The target is a DUF2384 domain-containing protein from Burkholderiales, and the sequence used here may represent just one of its domains. The binding site lies in the C-terminal half of that sequence, on a surface formed by helices and their adjoining loops.

Target sequence: MRIFLSHVAGGGEVDPDAFTRIFRVDPADRISIIKSGVKPEAFGVIARHMDRTREQLGKTLGLSVTTIDRKQKAGENLSPEQSERVVAMAKLIGQVQAMVEESGDPEGFDAAHWLGRWLDEPLPALGGQRPADFMDTAEGRELVSRLLAMAQSGAYA

The starting binder is a three-helix minibinder of 64 residues: MSEIEKKVKEAKKNIFEVGMAMFNKPPSGAKKSKELREKFKEYVKKKEYEKAIEVFEEMKRYAQ

The two are predicted to dock like this:
């Protein structure tokens, strides 16, 4: 399934469900998207929705904005490694949207914008570090996803 | 729409963010957040709106 790529890469308004769909697709489909390579335009769309600069998002994900810009001009897809980082952010935004749908009224809630703010918040569970500090490695991204899930479920593993 | 129903509608819009703010508050903020969110949902389902708002106000106090 390539719903995320078509909605994000179109240059128009993002479908409100696009992030939730990336979060909910079968892992095999998400792996296929990553292996095929994501269009570089997705990076900028995500940054805009998070109300973050491209430089801020690049630092958070450990991605070179210069490299992304070059690939965008050249019409190249991101590498699988670069695509995994971009897809992981989209998936995390979708996780937040799903959490809001479970706990309250999602109407008017902007999951990407909220997550952009929350990633910069120092957390006691992280010893005062910010979730953004962990997003540049796959293990750190999994840790952040697990923290959100634990906060929502009320369980510490 | 009555005043209490307006308050419930507003609480529904804010409950996720308040619950996440509770997560940062010791002790057991995540557990308390889940407990109170579930109570809020049950009171709204039963149309016991004053009780639902009492729960939401407790969540806000905890999140401070």
């Amino acid at each position: 399934m390539r719903i995320f790529l078509s909605h994000v890469a179109g240059g128009g308004e993002v479908d409100p469900d696009a992030f939730t769909r990336i979060f909910r697709v079968d892992p095999a489909d998400r792996i296929s998207i990553i292996k095929s390579g994501v269009k570089p335009e997705a990076f900028g769309v995500i940054a805009r929705h998070m109300d973050r600069t491209r430089e801020q998002l690049g630092k958070t994900l450990g991605l070179s904005v210069t490299t992304i810009d070059r690939k965008q001009k050249a019409g190249e897809n991101l590498s699988p490694e670069q695509s995994e980082r971009v897809v992981a952010m989209a998936k995390l935004i979708g996780q937040v949207q799903a959490m809001v749908e479970e706990s309250g009224d999602p109407e008017g809630f902007d999951a990407a914008h909220w997550l952009g703010r929350w990633l910069d918040e120092p957390l006691p569970a992280l010893g005062g570090q910010r979730p953004a500090d962990f997003m540049d490695t796959a293990e750190g991204r999994e840790l952040v996803s697990r923290l959100l899930a634990m906060a929502q479920s009320g369980a510490y593993a | 729409m009555s005043e209490i129903e307006k308050k419930v509608k507003e609480a529904k819009k804010n409950i996720f963010e308040v619950g996440m703010a509770m997560f940062n508050k010791p002790p057991s903020g995540a557990k308390k957040s889940k407990e109170l969110r579930e109570k809020f949902k049950e009171y709204v389902k039963k149309k016991e709106y004053e009780k639902a708002i009492e729960v939401f106000e407790e969540m806000k106090r905890y999140a401070q």

All structures and binding outcomes described here come from computational prediction, and none has been measured.

In the starting model, helix 1 of the binder sets Phe16 against target Val96, Met99, Val100, Phe109 and Trp114, and Met20 against target Trp114, Trp118 and Ala151. Helix 2 runs along target residues 151 to 154. Each mutant is made from the best design so far and compared with it, and every change refers to a binder residue.

The first mutant combines p.Ile15Phe, p.Phe16Met and p.Asn24Leu, all in helix 1, and underperforms in silico. In the parent, Ile15 grazes target Ser103 and Gly104, Phe16 occupies the hydrophobic patch, and Asn24 hydrogen-bonds to target Glu121. Leucine cannot make that bond, and methionine replaces a rigid ring with a flexible chain. However, the mutant has no reliably modelled binding position, and the three effects cannot be separated.

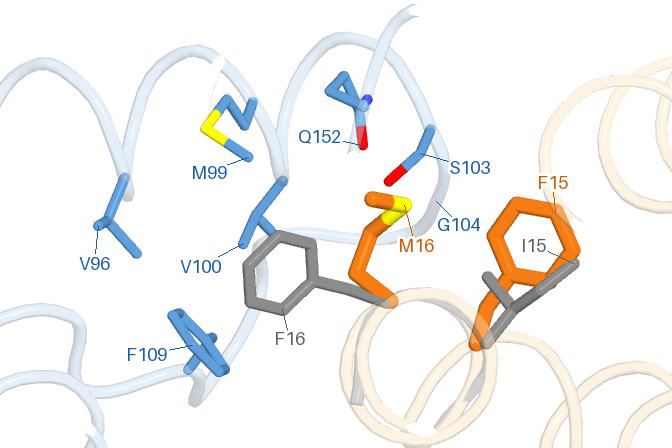
Changes p.Phe16Met and p.Ile15Phe, laid onto the earlier design's pose near target Val96, Met99, Val100 and Phe109, with old side chains gray, new ones orange and target residues blue. Throughout, dashed lines are the polar contacts of just the one model drawn; the text follows the consensus of the predictions, so the two can differ.

With p.Lys41His, in helix 2, predicted affinity is essentially unchanged. Lys41 hydrogen-bonds to the backbone of target Glu102, whereas His41 bonds to that of Ser103, and binder Lys13 gains contact with target Asp105. One backbone bond seems to be about as useful as the other. The change is not kept.

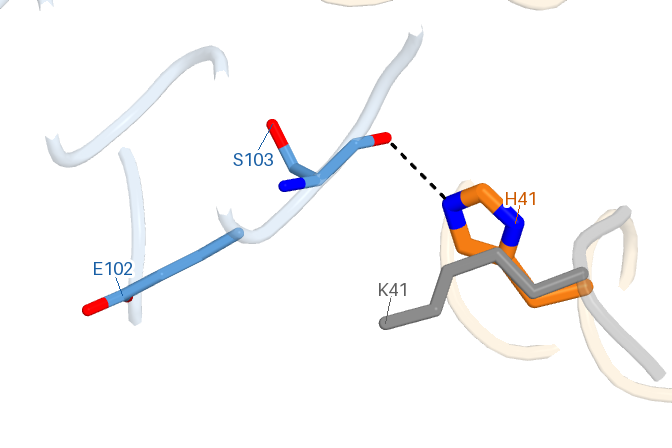
Change p.Lys41His beside target Glu102 and Ser103.

The p.Val55Ala mutant performs about as well as the starting design in silico. Position 55 lies in helix 3, and neither side chain makes lasting contact with the target, so the interface has little reason to respond. Val55 stays.

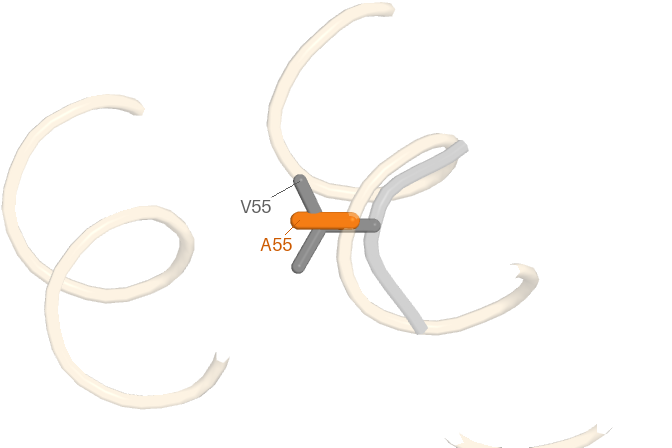
Change p.Val55Ala, with no target residue close enough to draw.

A mutant carrying p.Lys12Arg, p.Ala30Ser and p.Arg37His is expected to be a weaker binder. In the parent, the backbone of Lys12 in helix 1 bonds to that of target Asp105. In helix 2, Ala30 rests against target Ala151 and Gly154, and Arg37 hydrogen-bonds to the backbone of Gln152. Serine adds polarity at a close contact, and histidine lacks the reach of arginine. Either could matter, but the mutant's placement is too uncertain to tell.

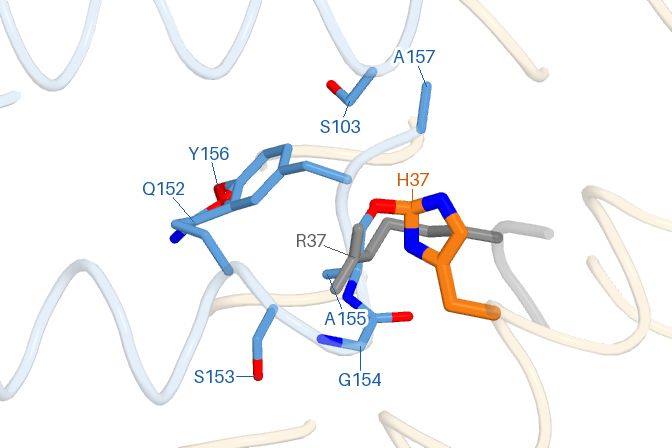
Change p.Arg37His near target Ser103 and residues Gln152 to Ala157.

Predicted affinity decreases with p.Phe16Tyr, a change that adds only a hydroxyl group. The phenylalanine ring lies among target Val96, Met99, Val100, Phe109 and Trp114, and with tyrosine the model no longer settles on a dependable complex. A buried hydroxyl needs both room and a hydrogen-bonding partner, and this nonpolar patch may offer neither.

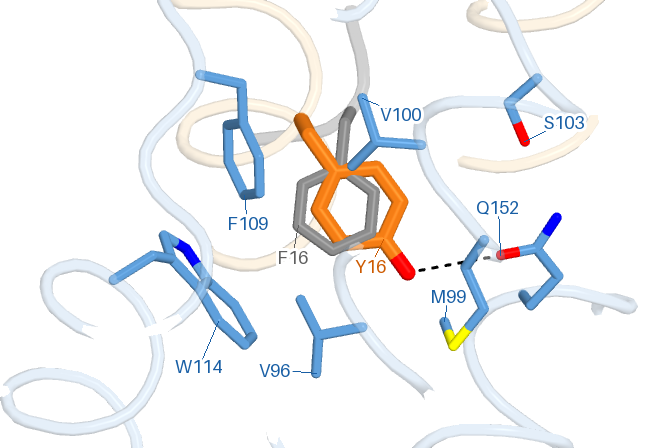
Change p.Phe16Tyr among target Val96, Met99, Val100, Phe109 and Trp114.

The combination of p.Lys12Asp, p.Lys41His and p.Glu57Asp outperforms the starting design by a wide margin in silico. Asp12 keeps the backbone bond to target Asp105 and also nestles against Gly104 and Asp105. His41 again bonds to the backbone of Ser103, while position 57, in helix 3, stays clear of the target. Elsewhere, binder Lys13 meets target Asp105 and forms a salt bridge with Glu107, and binder Ile15 settles against Ser103, although Arg37 loses its packing against Gln152.

Helix 1 thus appears to sit more closely against this target loop. Since p.Lys41His alone makes little difference, the gain probably involves the other changes or their combination, but no single one can be credited. All three are carried forward in what is now the best design so far.

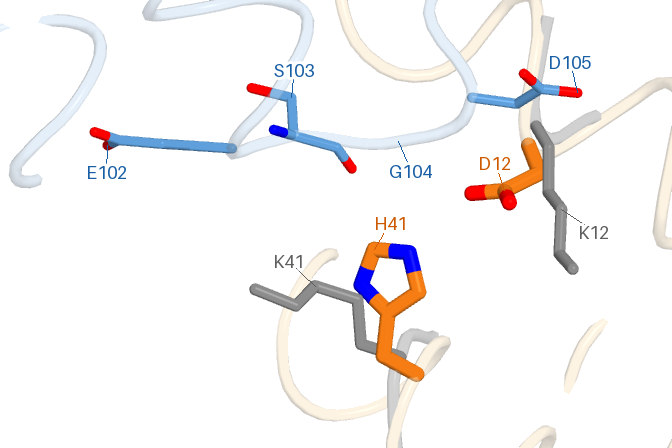
Changes p.Lys12Asp and p.Lys41His beside target Glu102, Ser103, Gly104 and Asp105.

Adding p.Ser33Ala, in helix 2, increases predicted affinity. Neither residue holds a steady contact with the target, but binder Phe23, Ser28 and Ala30 all now reach target Tyr156, while Ala30 leaves Gly154. Alanine favors helix formation more than serine does, so the benefit may be indirect, arising from a steadier or slightly repositioned helix. This mutant becomes the best design so far.

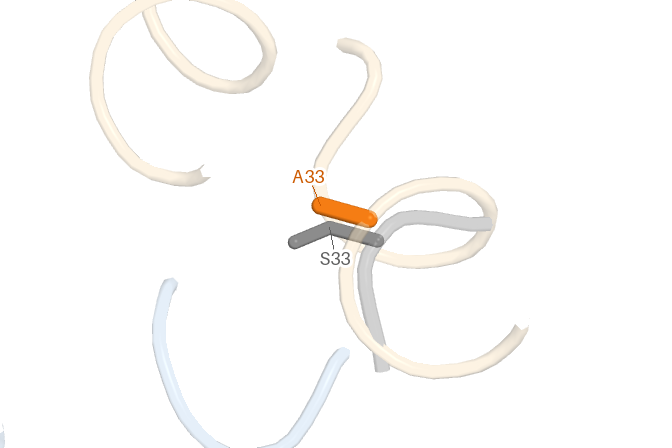
Change p.Ser33Ala, with no target residue within drawing distance.

The p.Tyr43His change leaves predicted affinity about where it was. Although position 43 belongs to helix 2, neither ring engages the target consistently, which fits the lack of effect. Tyr43 is retained.

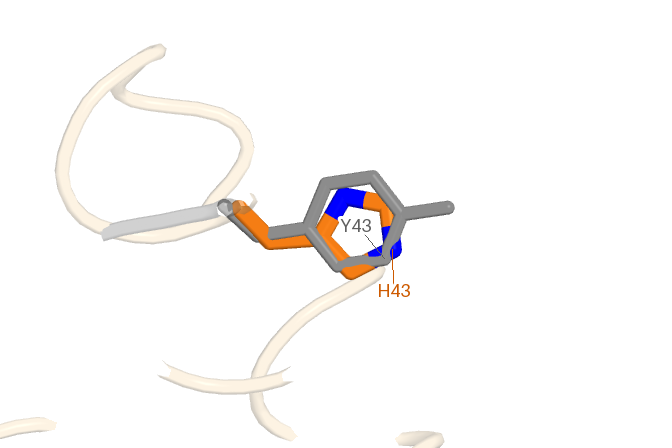
Change p.Tyr43His, shown without target residues because none is nearby.

The p.Phe16Leu mutant is expected to be a much weaker binder. In the best design so far, Phe16 touches target Ser103 as well as its five hydrophobic partners, whereas the leucine version cannot be placed on the target with confidence. Leucine is nonpolar, but it is branched and lacks a flat aromatic face. Together with the tyrosine result, this suggests that the patch selects for shape as well as hydrophobicity.

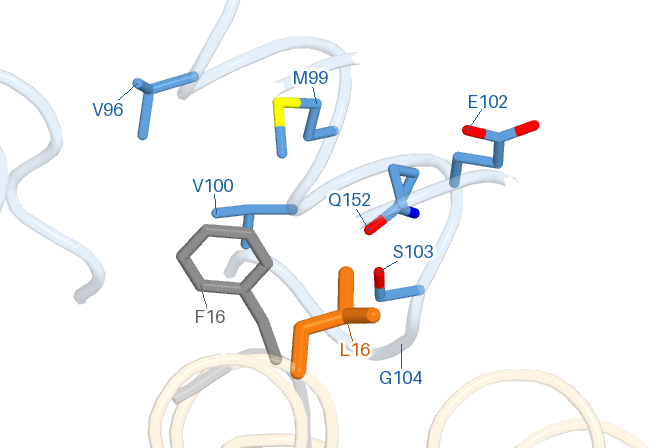
Change p.Phe16Leu, laid onto the earlier design's pose near target Val96, Met99, Val100 and Ser103.

With p.Lys34Ile, in helix 2, predicted affinity decreases sharply. Lys34 lies along target Ser153 and Gly154, but Ile34 reaches only Ser153. Binder Pro26, Ser28 and Ala30 also lose their respective contacts with target Pro124, Tyr156 and Ala151, although Arg37 gains a hydrogen bond to Ser103. A long, flexible side chain can drape over this surface, while a β-branched one may hold the helix away from it. Lys34 stays.

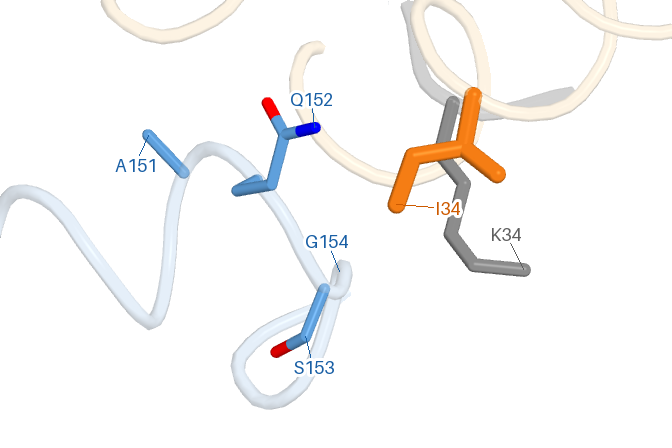
Change p.Lys34Ile against target Ala151, Gln152, Ser153 and Gly154.

The p.Pro26Gln mutant, altered in the loop between helices 1 and 2, outperforms the best design so far in silico. Pro26 sits against target Pro124, which Gln26 only brushes. However, binder Phe23 and Pro27 now meet target Ala125, and Pro27 takes over contact with Tyr156 from Ser28 and Ala30. Removing the backbone constraint of proline plausibly lets the neighboring residues fit better, at the cost of a direct contact. The change is carried forward.

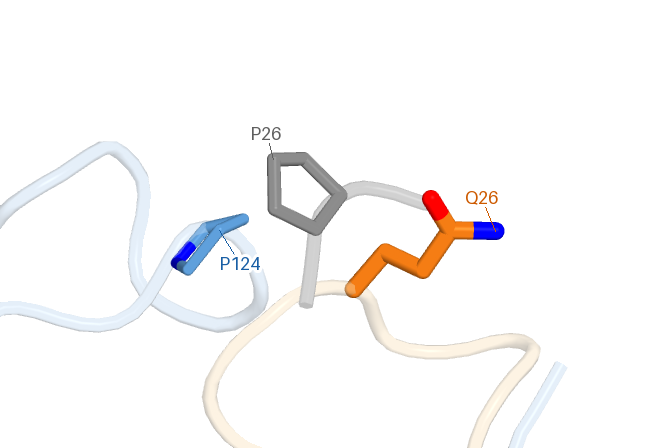
Change p.Pro26Gln next to target Pro124.

Together, p.Phe16Tyr, p.Ala30Ser and p.His41Tyr cause a large decrease in predicted affinity. They alter the ring in the hydrophobic patch, the methyl group against target Ala151 and the hydrogen bond to the Ser103 backbone, and no trustworthy arrangement of the complex emerges. Tyr16 is a likely contributor because it is unfavorable on its own, but the shares of the other two changes are unknown.

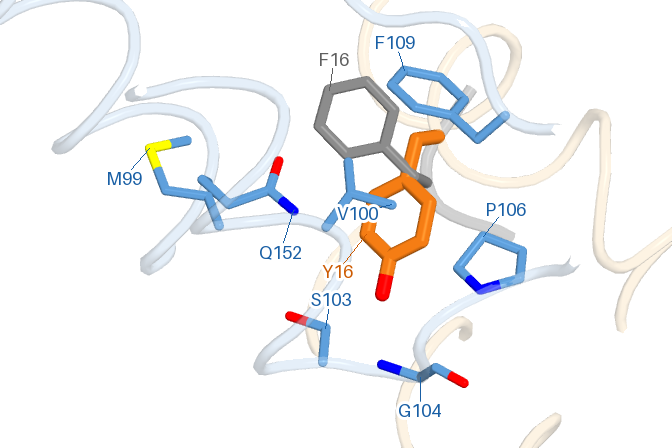
Change p.Phe16Tyr near target Met99, Val100, Ser103 and Phe109.

The p.Lys13Tyr mutant is expected to be a weaker binder. Lys13, in helix 1, lies against target Asp105 and Glu107 and forms a salt bridge with the latter. Tyr13 still touches Glu107 but loses both the bridge and the Asp105 contact. A positive charge appears to suit this acidic loop better than a neutral ring, and Lys13 is retained.

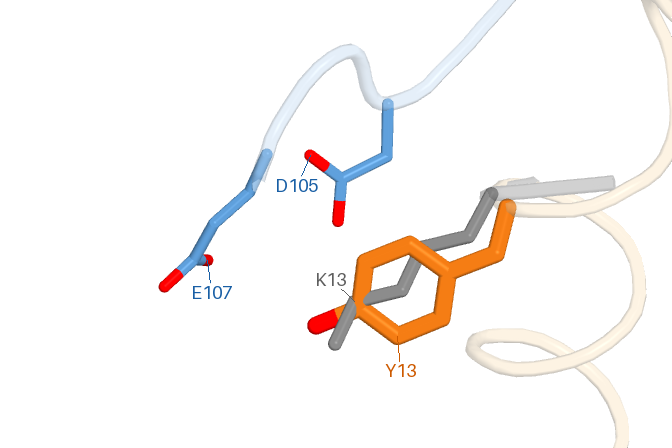
Change p.Lys13Tyr beside target Asp105 and Glu107.

Predicted affinity decreases steeply with p.Phe23Ile. From helix 1, Phe23 spans target Ala125, Leu147, Ala151 and Tyr156, whereas Ile23 retains only Ala151 and Tyr156. Binder Pro27 also loses Ala125, and new contacts from Ala30 to target Gly154 and Tyr156 do not compensate. The smaller side chain seems unable to bridge this second hydrophobic patch.

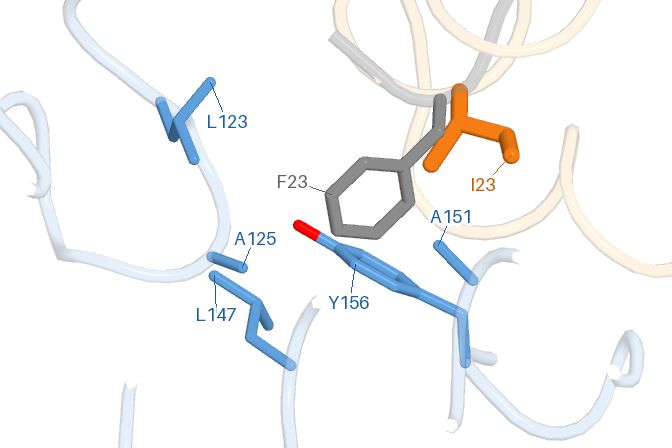
Change p.Phe23Ile among target Leu123, Ala125, Leu147, Ala151 and Tyr156.

The p.Phe16Val mutant underperforms badly in silico. Val16 still touches target Val100 and Ser103 but falls short of Val96, Met99, Phe109 and Trp114, probably leaving much of the patch unfilled. As with leucine and tyrosine, the likely shortcoming is a poorer match to a space that suits an unsubstituted phenyl ring.

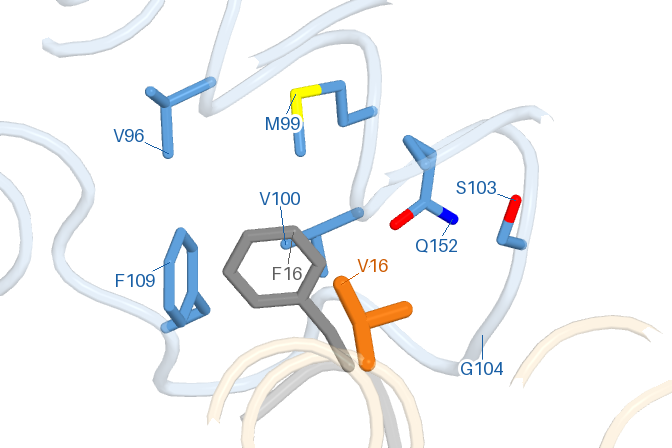
Change p.Phe16Val near target Val96, Met99, Val100, Ser103 and Phe109.

The charge reversal p.Glu17Lys, in helix 1, has no appreciable effect on predicted affinity. Both side chains lie against target Phe109 and Trp114. This suggests that the contact depends on the methylene groups they share, with the terminal charge mattering little. Glu17 remains.

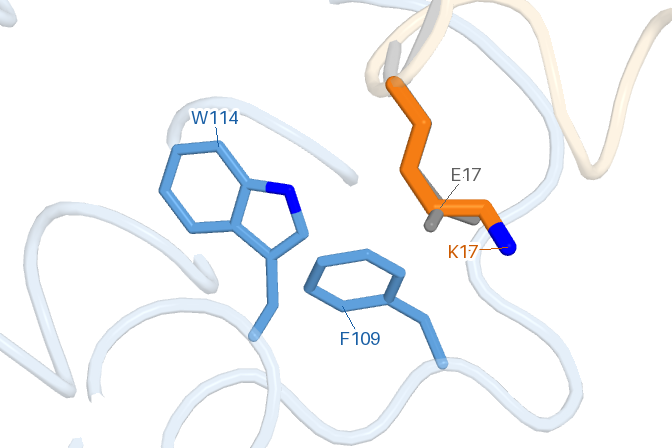
Change p.Glu17Lys against target Phe109 and Trp114.

With p.Phe23Leu, the design is expected to be a far weaker binder. Like isoleucine, leucine keeps target Ala151 and Tyr156 but gives up Ala125 and Leu147, and binder Pro27 again parts from Ala125. Two differently branched side chains lose the same partners, which points to the reach and breadth of the ring as the important features. Phe23 is kept.

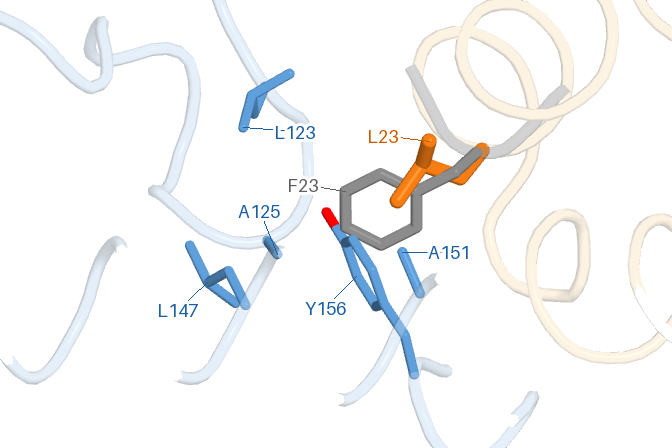
Change p.Phe23Leu among target Leu123, Ala125, Leu147, Ala151 and Tyr156.

A mutant with p.Met20Val, p.Lys34Ser and p.Arg37Thr underperforms severely in silico. In the parent, Met20 extends to target Trp114, Trp118 and Ala151, Lys34 covers Ser153 and Gly154, and Arg37 touches Ser103 while bonding to the Gln152 backbone. All three replacements are shorter, so lost reach is a reasonable explanation. The model finds no convincing way to seat this mutant, however, and the individual effects remain unresolved.

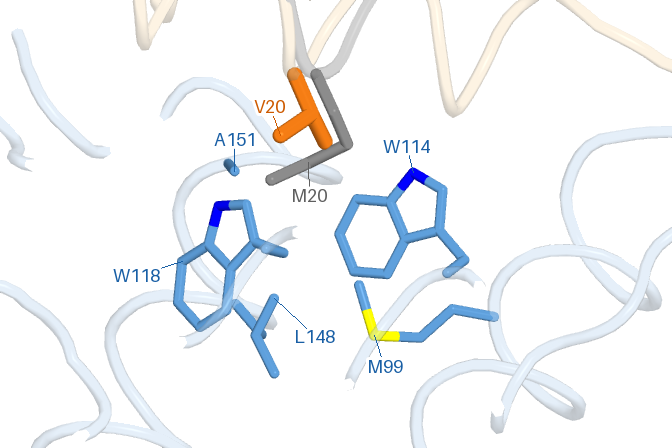
Change p.Met20Val near target Met99, Trp114, Trp118, Leu148 and Ala151.

The best design overall carries p.Lys12Asp, p.Pro26Gln, p.Ser33Ala, p.Lys41His and p.Glu57Asp. It is expected to be a much stronger binder than the starting design, and its interface is modelled with confidence.

Final sequence: MSEIEKKVKEADKNIFEVGMAMFNKQPSGAKKAKELREKFHEYVKKKEYEKAIEVFDEMKRYAQ

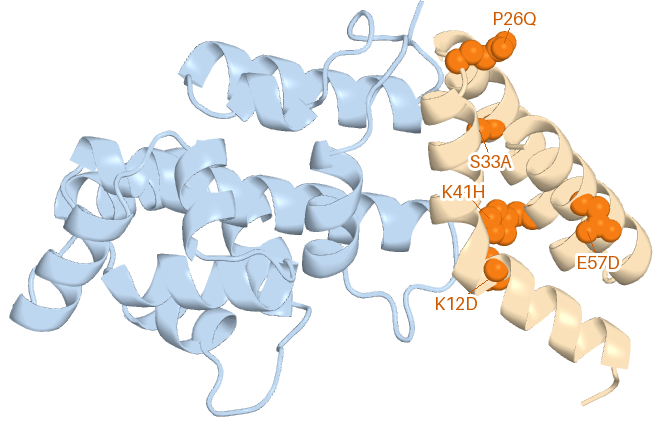
The final complex, with the target pale blue, the binder pale orange and the side chains that differ from the start shown as orange spheres.

Against this target, the predictions favor a helix bearing two phenylalanines. Binder Phe16 fills the patch around target Val96, Met99, Val100, Phe109 and Trp114, and Phe23 spans Ala125, Leu147, Ala151 and Tyr156. Between them, Met20 meets the target's two tryptophans, Trp114 and Trp118, though its role is not tested in isolation. Position 17 accepts a long side chain of either charge.

Around this core, the predictions favor a positive charge at binder position 13, facing target Glu107, and a long, flexible residue at 34, over Ser153 and Gly154. The final model also has hydrogen bonds from binder Asp12, Arg37 and His41 to the target backbone, and from Asn24 to target Trp118. Ala33 and Gln26 appear to help indirectly, by improving how their neighbors sit. The changes to avoid, by these predictions, are smaller aliphatic residues at 16 or 23, an added hydroxyl at 16, a neutral ring at 13 and isoleucine at 34.